# A minibinder against bacterial GDP-mannose 4,6-dehydratase

The binder covers a surface of bacterial GDP-mannose 4,6-dehydratase made of an exposed strand, flanking helices rich in nonpolar side chains, and an arginine-bearing loop. The 68-residue binder pairs its first strand with the target's strand and lays its two helices alongside. All structures and binding outcomes here are computed rather than measured.

Target sequence: MYGKALEIPLKETTPFYPRSPYGCAKVYAYWITKNYRESYSMFACNGILFNHESPRRGETFVTRKITRGLARIKLGKEEKLFLGNLDAQRDWGYAKDYVYGMWLMMQEEISDDYILATNETHTVREFVEKTAMHLGFELVWQGEGLNEKGIDQKTGKTIIEIDPKYFRPAEVDILLGDYSKAKNKFGWEPEVKFEELVKIMAEADLENESKSL

Starting binder: MVLIVRKGGTRILAGSKEPDMQRFYEDLAERFRAEGFNVIVLPLGGDDEDPAEEIMRKISVLDDPNIQ

In silico complex, binder last:
């Protein structure tokens, strides 16, 4: 929907700059809903949700790929995790916090649109480092670019490599969301912080993978 | 983006059909249903449907007391 980040942080008033037909369709749906709200007095809220992570996140999303992949390496089910751009930055929040935020906005007397986000960014690298720590690896990085690798100091084994197929230049857009409108209107703010989020997801995947062969 | 529409004792939750979003809608619907609301989950992204028209069609059905 925002696509190209015209402001940092992004606000509900930030102009949309979609970069795909899918993004354009979301912008259309946003404006039609707003038109119906204003023209027909319909109570309708758009929740503009930034990344909302949980143990139930799809396995192809980078967060689950990391937590599941490192859990599998810990248990001897895989040797290496292959990742793309480690320096990509994301605003990652906990899905249950965002469910609560959507609940709160529906209790208001007047419907409106709100960003739910954390107003923080962290790199994929930071996510990997914290996941590795929680799973008992002693991770160090060696090399750069396509040759960068993550090594577990406890074993001397390489556990992380860059996949050339998914390697991309650093992203130019930072998707950072300002949730201050929701906070000022109905007191919502994210309660689960980045480190606790990583812990929740890492422990869940370690448990899940230990129950399967 | 998640769209929530309130109409009487009914809540309509509309958004992407992606599997991760289904779990999000289920969690949100559970919270509303625990408070006694009727909840319609409307995954959007069908081949030929305008999301706004699909929502308005669902709202129309809720307004008709004679629908059997």
């Amino acid at each position: 929907m925002y696509g190209k980040a015209l402001e940092i942080p992004l606000k509900e008033t930030t102009p949309f700059y979609p970069r795909s037909p899918y993004g354009c369709a979301k912008v259309y749906a946003y404006w039609i809903t707003k038109n119906y709200r204003e023209s027909y007095s319909m109570f309708a809220c758009n929740g503009i949700l930034f990344n909302h992570e949980s143990p139930r996140r799809g396995e192809t999303f980078v967060t689950r790929k990391i937590t599941r992949g490192l859990a599998r390496i810990k248990l001897g089910k895989e040797e290496k995790l292959f990742l793309g751009n480690l320096d990509a930055q994301r605003d990652w929040g906990y899905a249950k916090d965002y469910v609560y935020g959507m609940w709160l906005m529906m209790q208001e007397e007047i419907s409106d649109d709100y960003i739910l986000a954390t107003n923080e960014t962290h790199t994929v690298r930071e996510f990997v480092e914290k996941t590795a720590m929680h799973l008992g690896f002693e991770l160090v990085w060696q090399g750069e670019g396509l040759n960068e690798k993550g090594i577990d100091q406890k074993t001397g084994k390489t556990i992380i490599e860059i996949d050339p197929k998914y390697f991309r230049p650093a992203e130019v857009d930072i998707l950072l969301g300002d949730y201050s409108k929701a906070k000022n209107k109905f007191g919502w703010e994210p309660e689960v912080k980045f480190e606790e989020l990583v812990k929740i997801m890492a422990e869940a995947d370690l448990e899940n993978e230990s129950k399967s062969l | 983006m998640v769209l929530i529409v309130r109409k009487g004792g009914t809540r309509i939750l509309a958004g992407s059909k992606e599997p991760d979003m289904q779990r999000f809608y289920e969690d949100l619907a559970e919270r509303f249903r625990a408070e006694g609301f009727n909840v319609i989950v409307l995954p959007l992204g069908g081949d030929d449907e305008d999301p706004a028209e699909e929502i308005m069609r669902k709202i129309s059905v809720l307004d008709d007391p004679n629908i059997q």

Each variant changes binder residues in the current lead, the best design so far, and is compared with it.

## The first helix and the paired strand

Problem: Does Phe24 to Leu leave predicted binding intact?

Solution: Yes, and it greatly improves it in the model. On the binder's first helix, phenylalanine contacts target Leu49, His52, Tyr98, Val99 and Met102, whereas leucine meets target His52 and Ala95. Binder Asp27 gains target Val99, and binder Leu28 gains target Trp103, suggesting that a smaller nonpolar side chain lets the helix settle. This variant becomes the current lead.

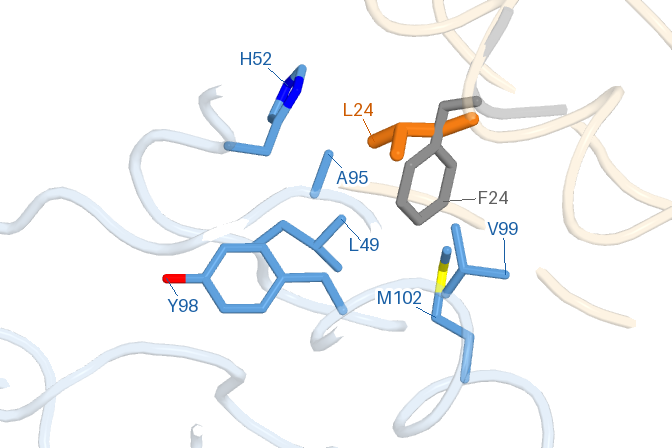
Phe24 to Leu, with the old side chain gray, the new one orange, and target residues including His52 and Ala95 blue. Only one of the repeated predictions is pictured each time, with dashes for its possible hydrogen bonds; the text goes by what most predictions agree on, which may be fewer bonds.

Problem: Is the variant with Arg6 to Tyr and Leu24 to Tyr predicted to bind more strongly?

Solution: No, it is predicted to bind far more weakly, with no reliable placement. In the lead, binder Arg6 hydrogen-bonds to the backbone of target Met106 and Glu108. Losing those bonds or returning a ring to position 24 could be responsible.

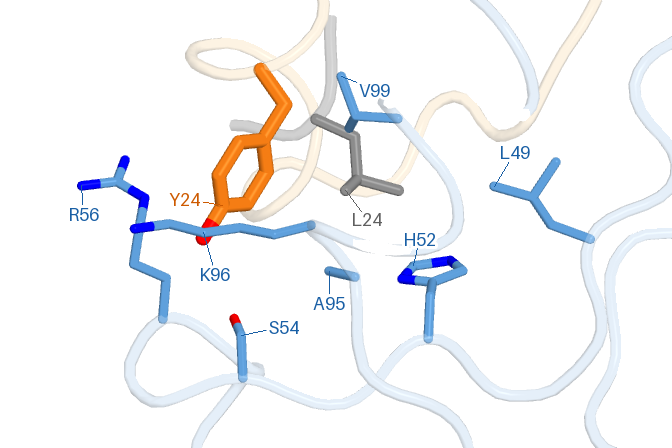
Leu24 to Tyr near target Leu49, His52, Ala95 and Val99.

Problem: With Met1 to Ile and Val2 to Tyr, is predicted binding increased, decreased or unchanged?

Solution: Sharply decreased, and the modelled arrangement is uncertain. In the lead, binder Met1 touches target Met1, Tyr30 and Asn46, while binder Val2 pairs with the backbone of target Gly47. Added branching or bulk may disturb strand pairing, though neither change is isolated.

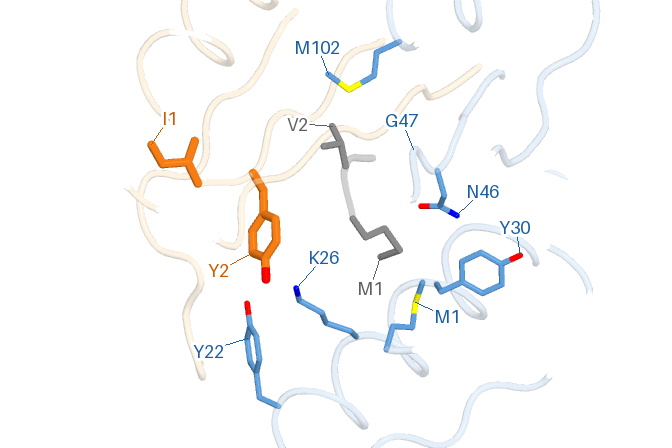
Met1 to Ile and Val2 to Tyr, overlaid on the lead's pose, near target Tyr30, Asn46 and Gly47.

Problem: Does Leu24 to Lys leave predicted binding intact?

Solution: No, it severely impairs it, and no dependable complex is predicted. Leucine rests against target His52 and Ala95. Lysine would probably bury a charge in this largely nonpolar spot, paying to shed its water with little in return.

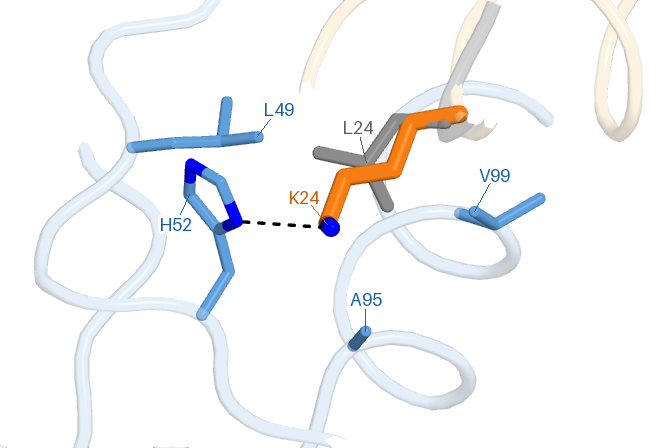
Leu24 to Lys among target Leu49, His52, Ala95 and Val99.

Problem: Is the variant with Ser16 to Tyr and Arg31 to Leu predicted to bind more strongly?

Solution: No, its expected binding is much weaker, and its position is unresolved. In the lead, Ser16 on the binder's second strand grazes target Tyr22, and Arg31 on its first helix lies against target Tyr100 and Trp103. These contacts do not reveal which change does the damage.

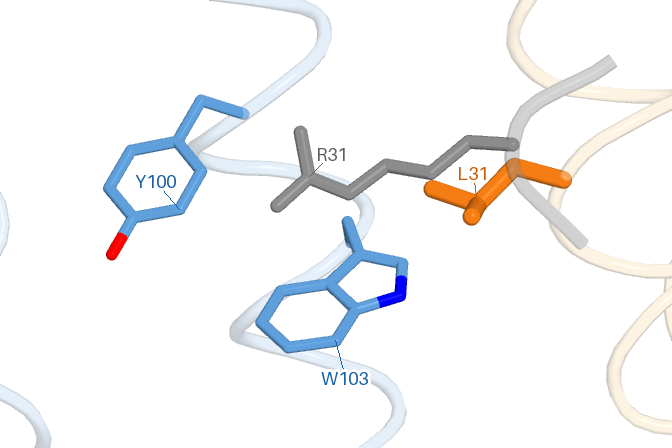
Arg31 to Leu, overlaid on the lead's pose, beside target Tyr100 and Trp103.

Problem: With Met1 to Phe, is predicted binding increased, decreased or unchanged?

Solution: Decreased. At the binder's tip, the ring keeps target Tyr30 and Asn46 but trades target Met1 for Ala29. Binder Glu35 also loses a hydrogen bond to target Trp103. Flexible methionine may fit this corner better than a rigid ring.

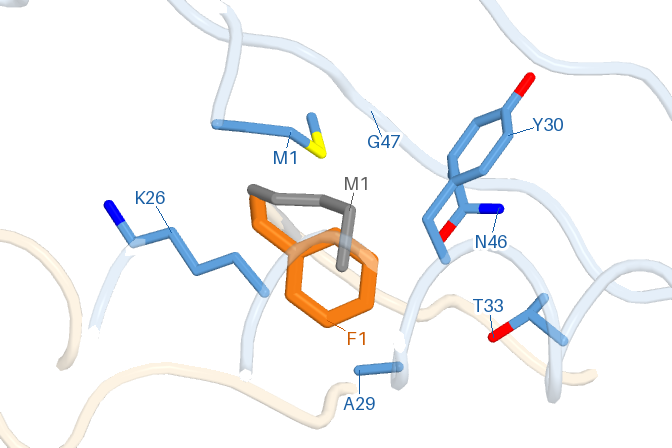
Met1 to Phe near target Met1, Ala29, Tyr30 and Asn46.

Problem: Do Asp20 to Gln and Pro51 to Val leave predicted binding intact?

Solution: No, they impair it heavily, leaving no trustworthy model of the complex. In the lead, binder Asp20 forms a salt bridge with target Arg57 and a hydrogen bond to the backbone of target Gly58. Binder Pro51 has no steady partner, so losing the negative charge is the likelier cause, though unproven.

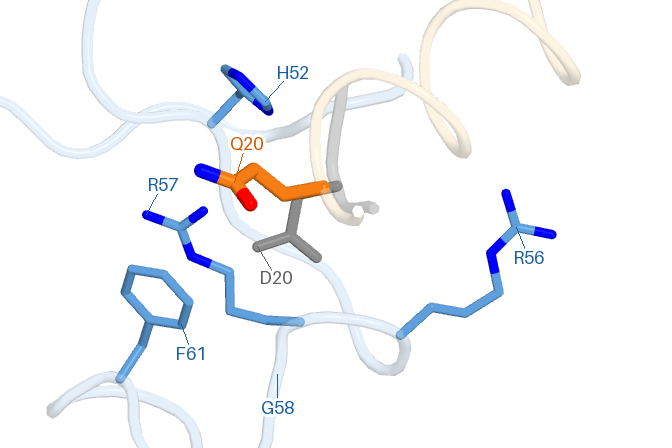
Asp20 to Gln beside target Arg56, Arg57 and Gly58.

Problem: Is the Ile4 to Leu variant predicted to bind more strongly?

Solution: Yes, it is modelled as binding more strongly. This strand residue keeps its backbone bond to target Cys45 and its contacts with target Met102 and Met106, and now reaches target Met105. Binder Val5, Arg11 and Met56 gain contacts too. Leucine branches farther from the backbone, which may suit this methionine patch. The variant becomes the current lead.

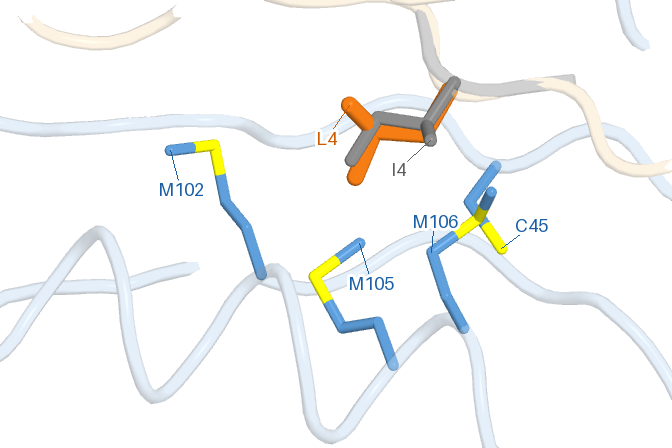
Ile4 to Leu with target Cys45, Met102, Met105 and Met106.

## The second helix and its neighbours

Problem: With Pro51 to Asp, is predicted binding increased, decreased or unchanged?

Solution: Essentially unchanged. Early in the binder's second helix, proline makes no lasting contact, and aspartate only brushes target Tyr28. Gains elsewhere at target Ala29 may offset losses at target Tyr36, Tyr40 and Trp103. The lead keeps proline.

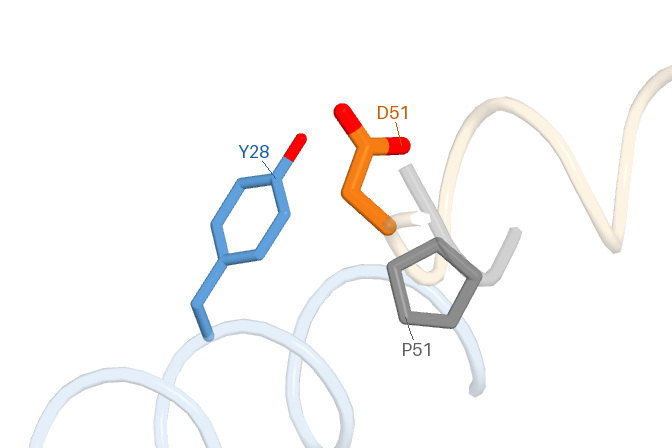
Pro51 to Asp near target Tyr28.

Problem: Do Met21 to Leu and Ala52 to Leu leave predicted binding intact?

Solution: Yes, essentially untouched. Binder Leu21 only skims target His52, which methionine rests against, while binder Leu52 keeps target Ile32 and exchanges target Tyr36 for Ala29. The changes may each be neutral or may cancel, and neither is kept.

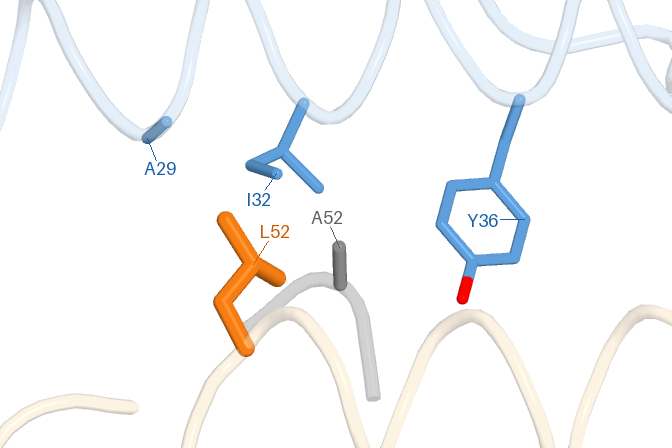
Ala52 to Leu with target Ala29, Ile32 and Tyr36.

Problem: Is the variant with Leu3 to Gln and Lys58 to Phe predicted to bind more strongly?

Solution: Yes, stronger binding is expected. On the binder's strand, Gln3 retains target Thr33, adds target Ala29 and hydrogen-bonds to target Asn46. On its second helix, Phe58 covers target Ala29 and Ile32, where lysine had no stable contact. Binder Glu54 gains a salt bridge to target Lys26, although binder Ala52 loses contacts. The new hydrogen bond and the nonpolar cover could each contribute, and both changes enter the current lead.

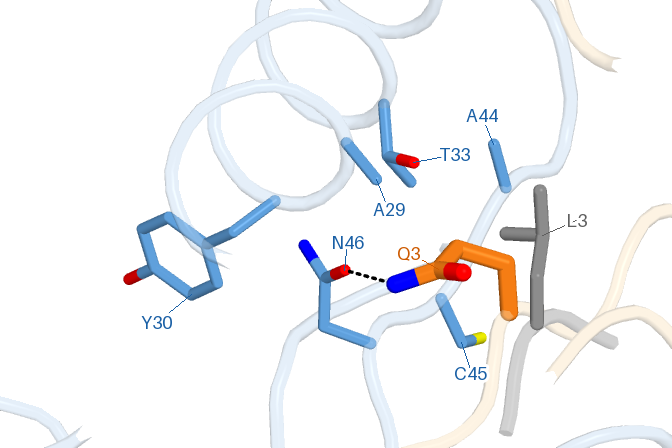
Leu3 to Gln near target Ala29, Thr33 and Asn46.

## Around target Trp103 and Met106

Problem: With Arg31 to Met, is predicted binding increased, decreased or unchanged?

Solution: About unchanged. Methionine stays against target Trp103 but gives up target Tyr100, and contacts elsewhere shift both ways. The positive charge seems dispensable here, but the lead keeps arginine.

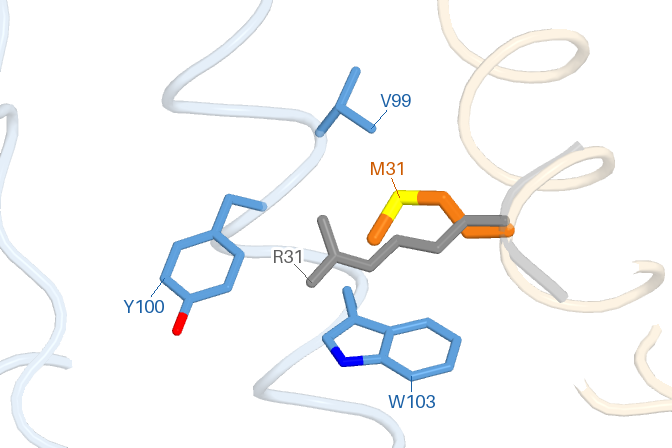
Arg31 to Met with target Val99, Tyr100 and Trp103.

Problem: Does Arg6 to Phe leave predicted binding intact?

Solution: No, it impairs it in the model. Phenylalanine preserves the backbone pairing with target Phe43 and the packing against target Phe43 and Met106. It cannot donate arginine's hydrogen bonds to the backbone of target Met106 and Glu108, which probably explains the drop and fits the earlier variant carrying tyrosine here.

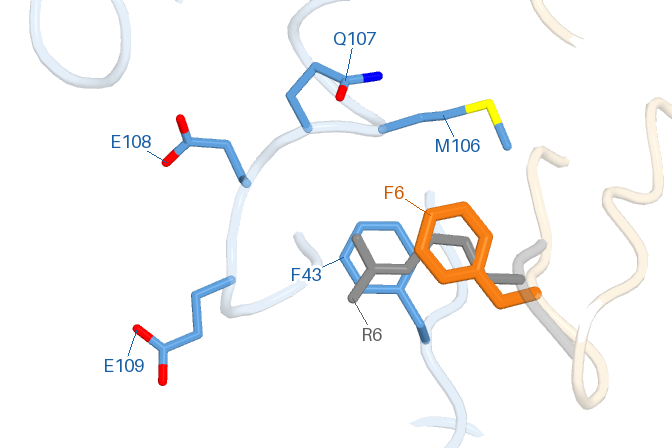
Arg6 to Phe near target Phe43, Met106 and Glu108.

Problem: Is the Arg31 to Ile variant predicted to bind more strongly?

Solution: No, its computed binding is comparable, and it is not kept. Arginine's packing against target Tyr100 and Trp103 gives way to glancing contact with target Val99 and Trp103. Tolerance of both methionine and isoleucine suggests, without proving, that Ser16 to Tyr drives the loss seen alongside Arg31 to Leu.

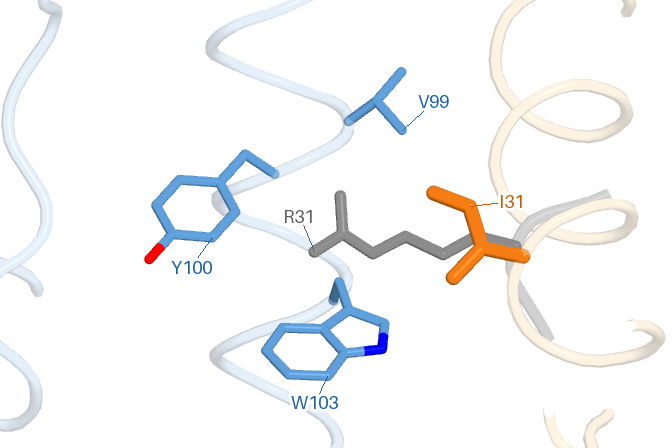
Arg31 to Ile with target Val99, Tyr100 and Trp103.

Problem: With Phe32 to Leu, is predicted binding increased, decreased or unchanged?

Solution: Roughly unchanged. On the binder's first helix, phenylalanine presses against target Trp103 and Met106, while leucine only just reaches them and target Gln107. Binder Leu13 now meets target Met106 and binder Glu35 hydrogen-bonds to target Trp103, perhaps compensating. The lead keeps phenylalanine.

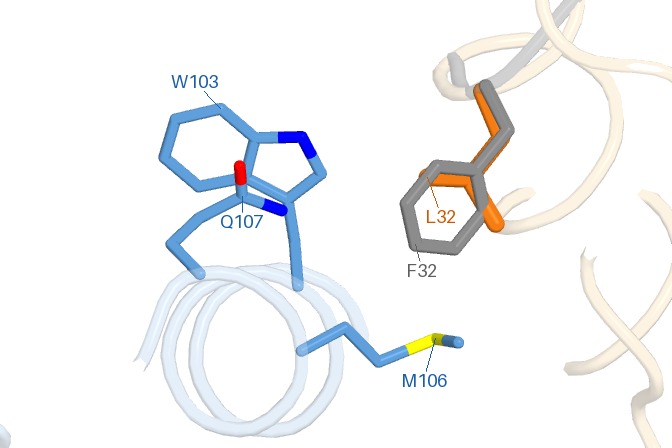
Phe32 to Leu with target Trp103, Met106 and Gln107.

## The whole interface

The best design carries Phe24 to Leu, Ile4 to Leu, Leu3 to Gln and Lys58 to Phe. It is predicted to bind far better than the start, with a confidently modelled interface.

Final binder: MVQLVRKGGTRILAGSKEPDMQRLYEDLAERFRAEGFNVIVLPLGGDDEDPAEEIMRFISVLDDPNIQ

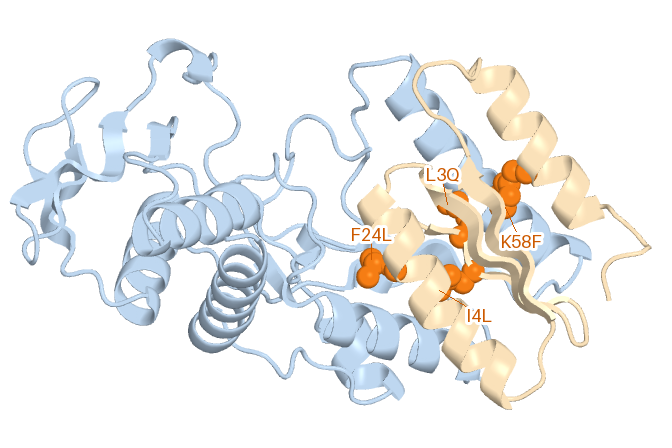
The final complex, with the target pale blue, the binder pale orange and side chains that differ from the start as orange spheres.

The predictions favor a binder strand paired with target Phe43, Cys45 and Gly47, with leucine at position 4 against the target's methionines and arginine at 6 bonding to its backbone. On the first helix, they favor a medium-sized nonpolar residue at 24 and probably an acid at 20, facing target Arg57. Glutamine at 3 and phenylalanine at 58 are favored as a pair.

Binder positions 31, 32 and 51 tolerate some substitution without predicted gain. The predictions disfavor phenylalanine or lysine at 24 and phenylalanine at 1 or 6. Tyrosine at 2, 6, 16 or 24 is also suspect, though each appears only alongside another change.